# Fitting a minibinder to an isochorismatase-like surface

Here is the chemical problem: a surface where leucine, isoleucine and tryptophan lie among acids, lysines and polar groups. A binder has to cover the oily parts without stranding the charges beside them. Our target is an isochorismatase-like domain-containing protein, and our binder is a helical miniprotein of 79 residues.

The target: MKSAVLVIDMTNDFLTGALKNDRALKTIQPISDLLTKARAQGTPVVYVSDEHYKEDHELKIWGDHSMKGTWGGQITDELAPKSGDYSFEKRTYSAFFETGLDTLLRELNVDNVILTGVVTNICIQHSAADACLRGYEITVPKETTEALSDEDYDYALNYIKTMYGAKIVSVDEAL

The starting binder: RTLKEQLADLYFEVGEARQEAGDDPEAVDLYRRFFALFRRYYDAEKRGDPAPVFEAIARDHRALQREVRAFLRRLAAAR

In silico complex, binder last:
Amino acid sequence: MKSAVLVIDMTNDFLTGALKNDRALKTIQPISDLLTKARAQGTPVVYVSDEHYKEDHELKIWGDHSMKGTWGGQITDELAPKSGDYSFEKRTYSAFFETGLDTLLRELNVDNVILTGVVTNICIQHSAADACLRGYEITVPKETTEALSDEDYDYALNYIKTMYGAKIVSVDEAL
Amino acid sequence: RTLKEQLADLYFEVGEARQEAGDDPEAVDLYRRFFALFRRYYDAEKRGDPAPVFEAIARDHRALQREVRAFLRRLAAAR
Repeated sequence: MKSAVLVIDMTNDFLTGALKNDRALKTIQPISDLLTKARAQGTPVVYVSDEHYKEDHELKIWGDHSMKGTWGGQITDELAPKSGDYSFEKRTYSAFFETGLDTLLRELNVDNVILTGVVTNICIQHSAADACLRGYEITVPKETTEALSDEDYDYALNYIKTMYGAKIVSVDEAL
Repeated sequence: RTLKEQLADLYFEVGEARQEAGDDPEAVDLYRRFFALFRRYYDAEKRGDPAPVFEAIARDHRALQREVRAFLRRLAAAR
């Protein structure tokens, strides 16, 4: 099995900016540690983050956030991409929706996606659905994702496990 | 307030400093010093370190918080 680590929506607006979430702070170090290990082993690291235009429908739901060209749309400094990492922009929840992610993963012969980032019951859950429908195995390191509440977090992880066959693991077991 | 909650509050404050001041060297330095402090907290939690380790982190948190708040006040005064 060949894995890739996906880093989803770890941008300033989701952490300290427009849609700030103090629960997400604790995910940064586990993700950072996982990425260091992944790069050392030659495991692909792929960032997929919101980059919105004013016209995007989602902004009517959440307000302006992660806008193209803004600090709020930049990946947090602590998780900054490194040479050899891949990056895609998305305009809605799923990392697979209208992105080049699936094509890249196929070209890399990846068959297991390790999902990290925020928000567990939104972008992570929708990305897990799309991964499942495309035949990927799914791993979710529980320390590397967070929701806006414990209830949403617990529900989403159980849903991803039971409905998409994902492995919920500790971050130390993910690679 | 717990140390974890205090660190979360400081996280938002260093984020505000970066958002308002961009790549200002002081804002960048405060932000980096916050993550060094949070790394110490994260590692101490994971190891199960004794109370004196967390007391040292809490003292350094209060010192850094004072610097961050002073910087934010200077930004507000400059507007």

Every structure and outcome here is a model's prediction, not a measurement. At each step we edit the working design, the best so far, and compare the variant with it.

## The loops around the target's D22 and E78

We begin with F12R+Q19K. On the binder's first helix, F12 lies against the target's T16, K20, N21 and D22, while Q19 rests on the target's W71. Introducing this pair is predicted to lower binding, so we leave it behind. R12 forms a salt bridge with D22 and still meets K20, but loses T16 and N21, and the binder's R18 slips off W71. Perhaps the new ion pair cannot repay the lost packing, though either edit could be responsible.

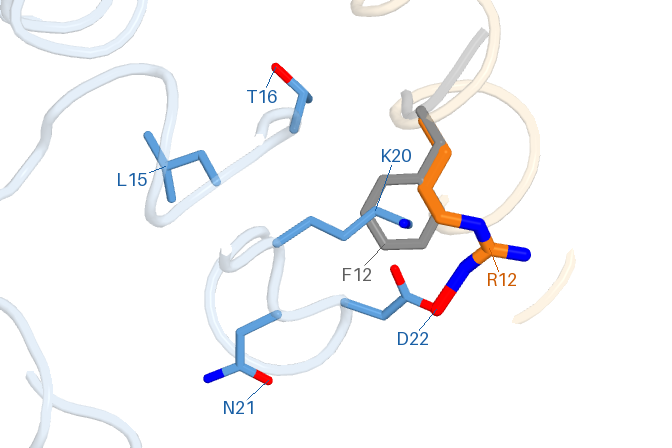
F12R beside the target's T16, K20, N21 and D22, with the old side chain gray, the new one orange and the target blue. Only one of the repeated predictions is pictured each time, with dashes for its possible hydrogen bonds; the text counts only contacts that most of the models share.

Step two is F12K+R18L. Along with that same phenylalanine, we replace the binder's R18, which leans on the target's W71 and pairs with its D77. The model reports greatly impaired binding, and we drop the pair. It cannot place this variant reliably. Losing a ring and a salt bridge together may be too much.

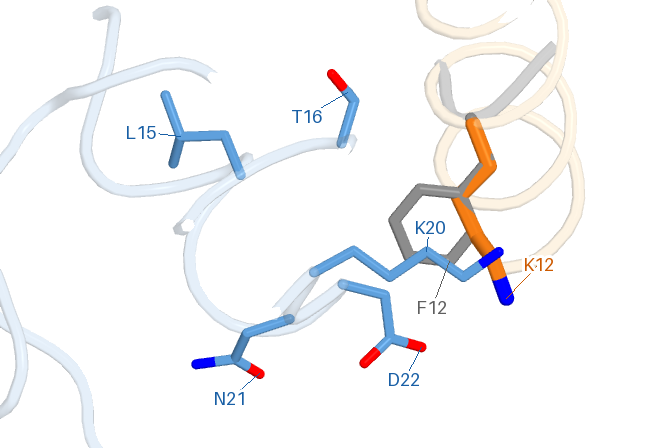
F12K, overlaid on the earlier pose, near the target's T16, K20 and D22.

Now F35Y, on the binder's second helix, where the phenylalanine sits against the target's I28 and E78. In the prediction, this seems to hurt binding badly, so F35 stays. No dependable docking emerges. We have added only a hydroxyl, which suggests that this spot lacks the room or the hydrogen-bond partner for it.

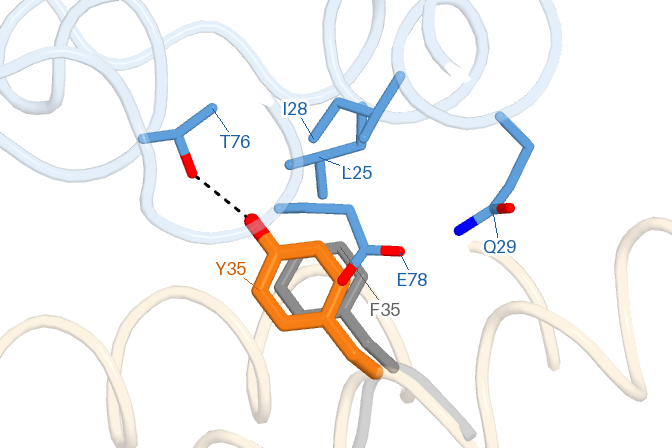
F35Y near the target's I28 and E78.

Next, Q19N shortens the binder's amide lying on the target's W71. This is expected to lower binding, and we pass it over. N19 still reaches W71, but the binder's Y31 loses its packing against the target's D77. The contacts do not clearly explain the result.

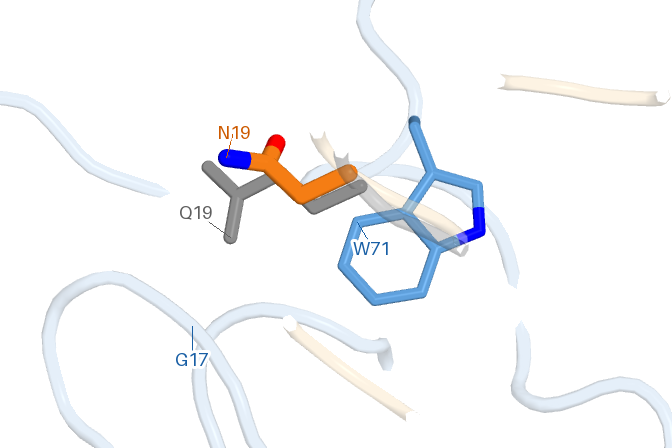
Q19N beside the target's G17 and W71.

## The patch around the target's L25

Step five is Y11E+R39S. The binder's Y11 covers the target's L15, T16, L25 and I28; its R39 hydrogen-bonds to the target's Q29 and forms a salt bridge with D33. Modelled binding is severely impaired, and neither edit is kept. The complex becomes uncertain. A carboxylate is a poor cover for hydrocarbon, and serine is probably too short for arginine's partners.

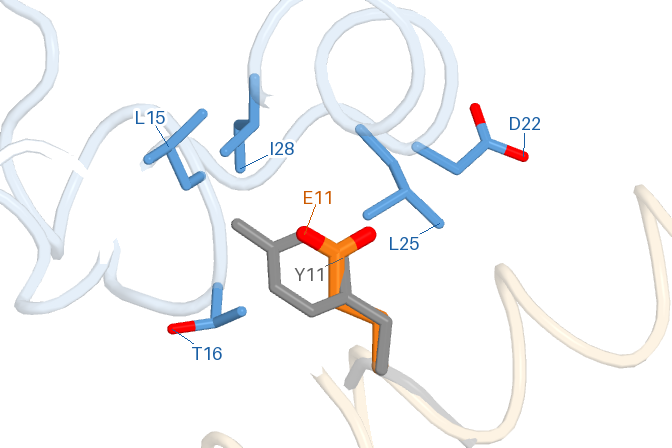
Y11E, overlaid on the earlier pose, near the target's L15, L25 and I28.

Consider Y11H+F38Q, which changes that tyrosine along with the binder's F38, a ring lying across the target's L25, K26 and Q29. This seems to hurt predicted binding greatly, so both rings stay. The model finds no convincing arrangement. Both replacements are more polar, and plausibly shield L25 less well.

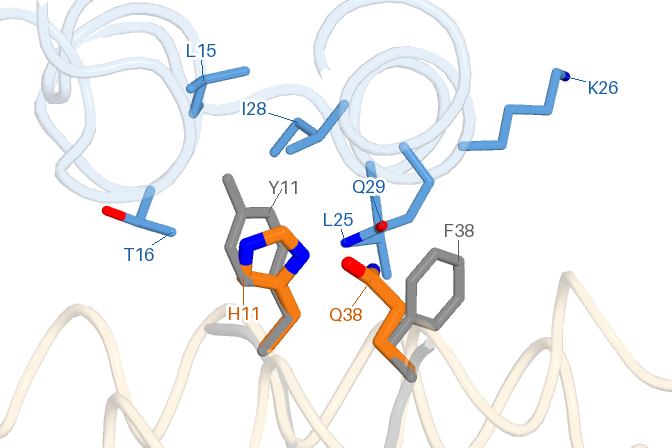
Y11H+F38Q, overlaid on the earlier pose, around the target's L25, I28 and Q29.

Then comes L7I+F35L. The binder's L7 only grazes the target's L25, while F35 meets the target's I28 and E78. The pair is predicted to lower binding sharply, and we discard it. Again the placement is unreliable. Recalling F35Y, I suspect position 35 needs phenylalanine's shape as well as its hydrophobicity, although L7I may contribute.

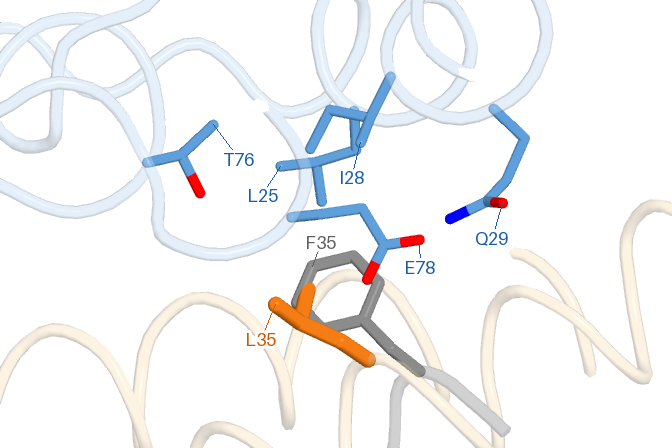
F35L near the target's I28 and E78.

Step eight is Q19E+F34I, at the binder's glutamine on the target's W71 and a phenylalanine against the target's L25. The computed result is heavily impaired binding, so we move on unchanged. There is no trustworthy complex to inspect. A beta-branched isoleucine may fit poorly where a flat ring lay, but this step cannot separate that from the new charge.

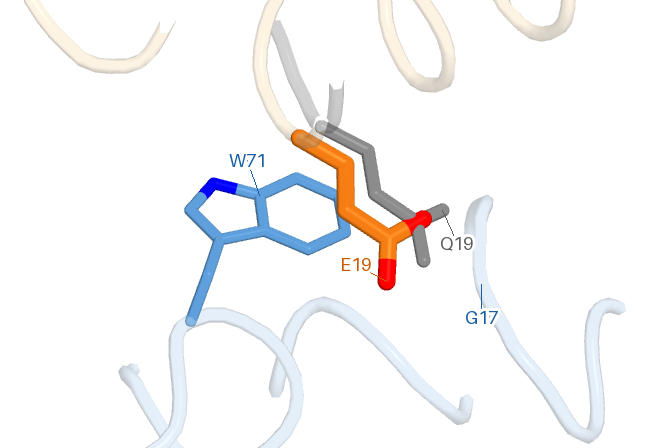
Q19E beside the target's G17 and W71.

Now take Q19E+F38Y: the same edit facing the target's W71, paired with one at the ring spanning its L25, K26 and Q29. This seems to help predicted binding, and it becomes the working design. E19 keeps W71, despite sitting near the target's negatively charged D13. Y38 holds L25 and Q29, and its hydroxyl may suit those partly polar surroundings. Neither edit can claim the gain alone, but since glutamate is tolerated here, F34I becomes the likelier culprit in step eight.

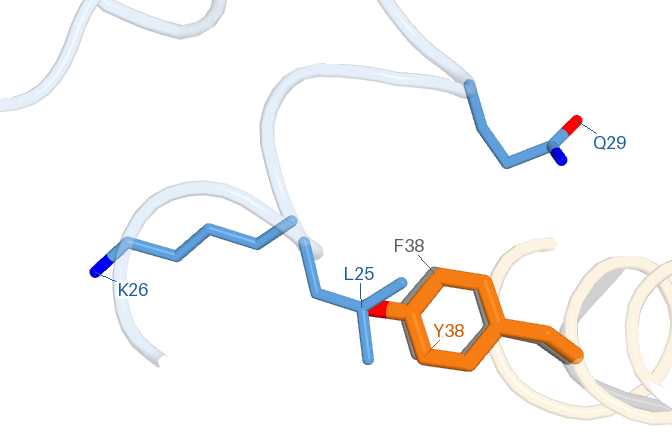
F38Y beside the target's L25, K26 and Q29.

## The target's T76, D77 and K20 loops

Step ten is Y31L+F35A. The binder's Y31 hydrogen-bonds to the target's T76 and lies against D77, with F35 nearby on the target's I28 and E78. Introducing these is expected to lower binding steeply, so we keep neither. The model cannot settle on a complex. Alanine presumably leaves a gap where the ring was, consistent with the other edits at 35.

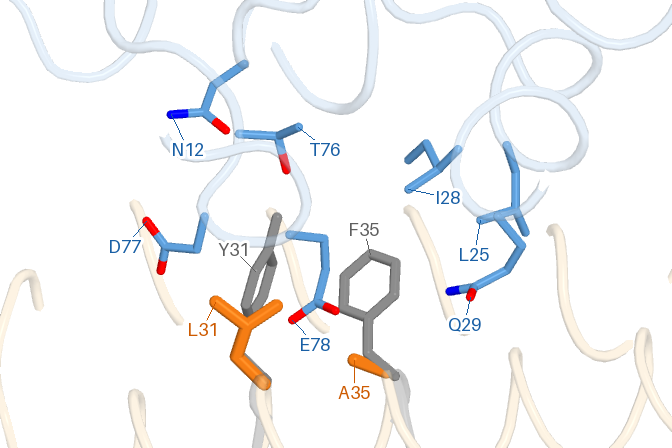
Y31L+F35A, overlaid on the earlier pose, near the target's I28, T76, D77 and E78.

Next is F12V+R39T, replacing the binder's ring on the target's K20 loop and its arginine reaching the target's Q29 and D33. The model gives much poorer binding, and the pair is dropped. Its docking is uncertain. Both newcomers are short and beta-branched, so they may lack reach and also sit less comfortably in helices.

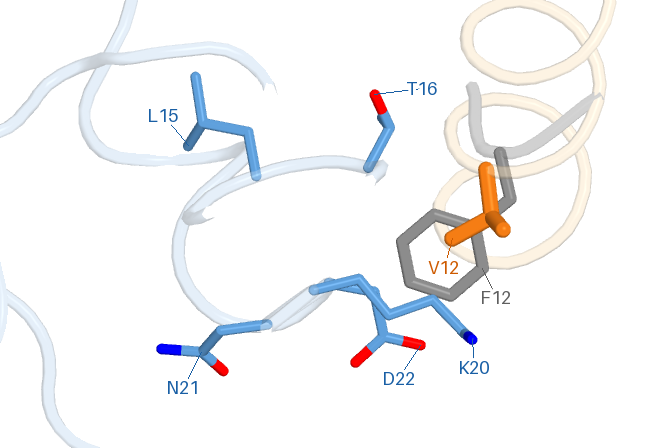
F12V near the target's T16, K20 and D22.

With F12Y+R18Y we revisit that ring, together with the binder's arginine on the target's W71 and D77. This seems to hurt modelled binding severely, and we set it aside. No reliable structure results. Tyrosine cannot supply the salt bridge to D77, and an extra hydroxyl at 12 might crowd the loop; we cannot tell which matters.

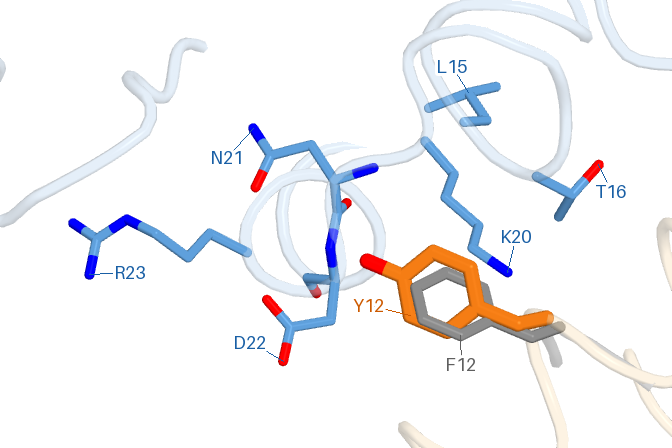
F12Y, overlaid on the earlier pose, near the target's K20, N21 and D22.

Step thirteen is K4E+Y31S. The binder's K4 sits close to another positive charge, the target's K26, and Y31 engages the target's T76 and D77. The pair is predicted to raise binding, so we carry both forward. E4 just brushes K26, S31 just brushes D77, and the binder's E19 no longer sits close to the target's D13. Relief of repulsion is a plausible reason, though neither edit is isolated. The hydrogen bond to T76 appears dispensable here, which points further toward F35A in step ten.

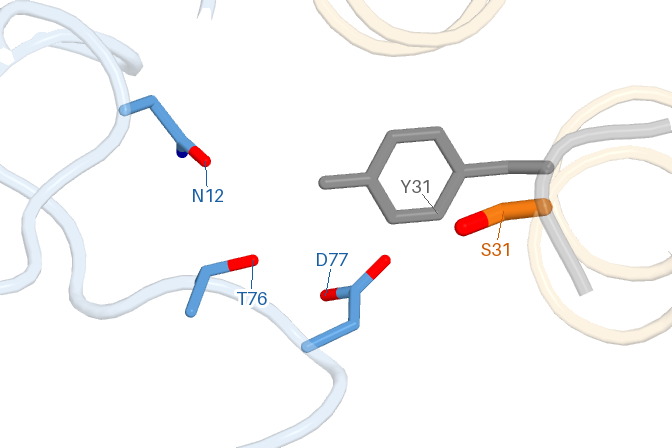
Y31S beside the target's T76 and D77.

## Along the target's D22 to D33 stretch

Now E19D+Y42H. The binder's E19 rests on the target's W71, and its Y42 covers the target's Q29 and P30. The computed outcome is strongly impaired binding, so both edits go. Yet D19 and H42 keep those same partners, leaving the drop unexplained by contacts. Smaller side chains may cover them less well, which would also fit Q19N.

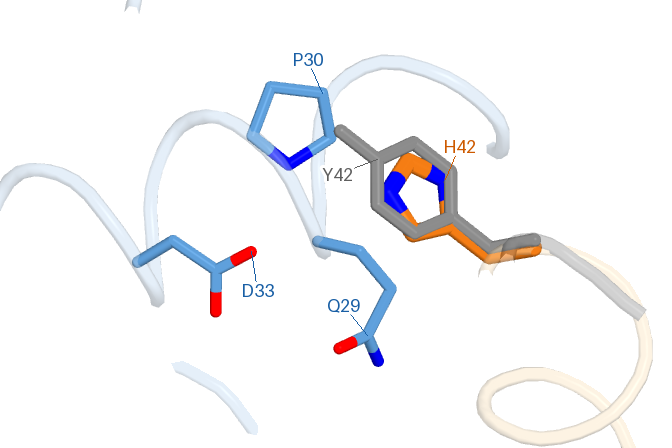
Y42H beside the target's Q29 and P30.

Step fifteen is A8V, at a binder alanine in only faint contact with the target's D22 and L25. This seems to help predicted binding, and joins the working design. V8 now nestles against both residues. The gain belongs to this edit alone, probably because the added methyl groups fill spare room.

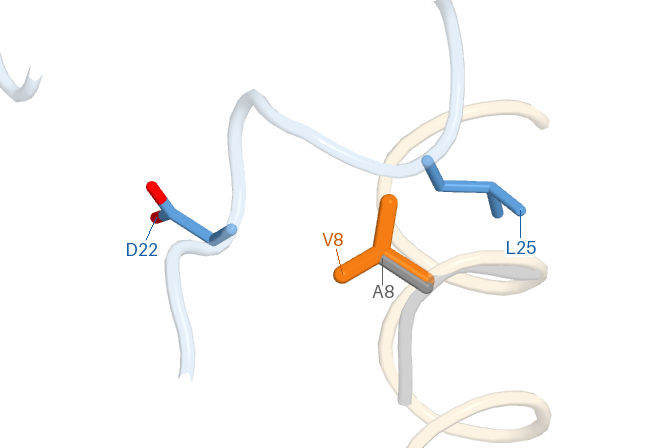
A8V beside the target's D22 and L25.

Then R39N+K46E. The binder's R39 engages the target's Q29 and D33, and its K46 forms a salt bridge with the target's D172. Introducing these is expected to lower binding drastically, and we keep neither. N39 only skims the target's Q29 and E78, E46 finds no lasting partner, and the binder's Y38 loses Q29. Giving up both salt bridges is the likely cost.

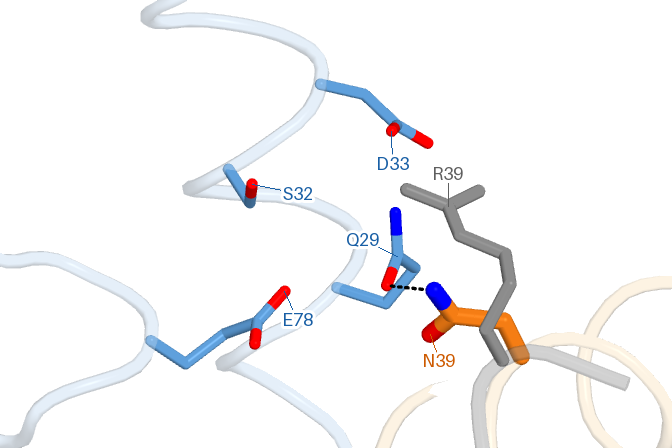
R39N near the target's Q29, D33 and E78.

## The whole interface

The best design overall carries K4E+A8V+Q19E+Y31S+F38Y. It is predicted to bind far better than the starting one, and the model is confident of its interface.

Its sequence: RTLEEQLVDLYFEVGEAREEAGDDPEAVDLSRRFFALYRRYYDAEKRGDPAPVFEAIARDHRALQREVRAFLRRLAAAR

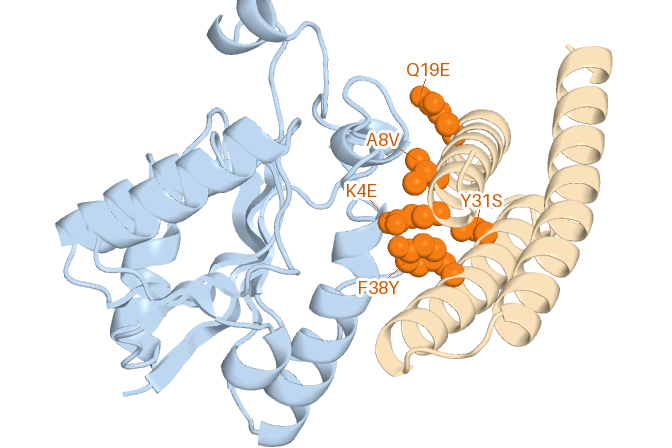
The final complex, with the target pale blue, the binder pale orange and the side chains that differ from the start as orange spheres.

So what does this target want? The predictions favor aromatic cover around its L25 and I28, supplied by the binder's Y11, F34, F35 and Y38, with valine filling in at 8. They also favor keeping the binder's F12 on the target's K20 loop and Y42 over its P30.

Around that core, they favor long positive side chains: the binder's R18, R39 and K46, facing the target's D77, D33 and D172. Binder position 19 does best with glutamate's length against the target's W71, even though the final model again puts it near D13. Glutamate at 4 and serine at 31 are favored as a pair.

The predictions argue against a hydroxyl at binder position 35, shrinking the core rings, shortening 19 and surrendering the existing salt bridges. Most of that evidence comes from paired edits; the firmest lessons are to keep F35, avoid asparagine at 19 and fill the space at 8.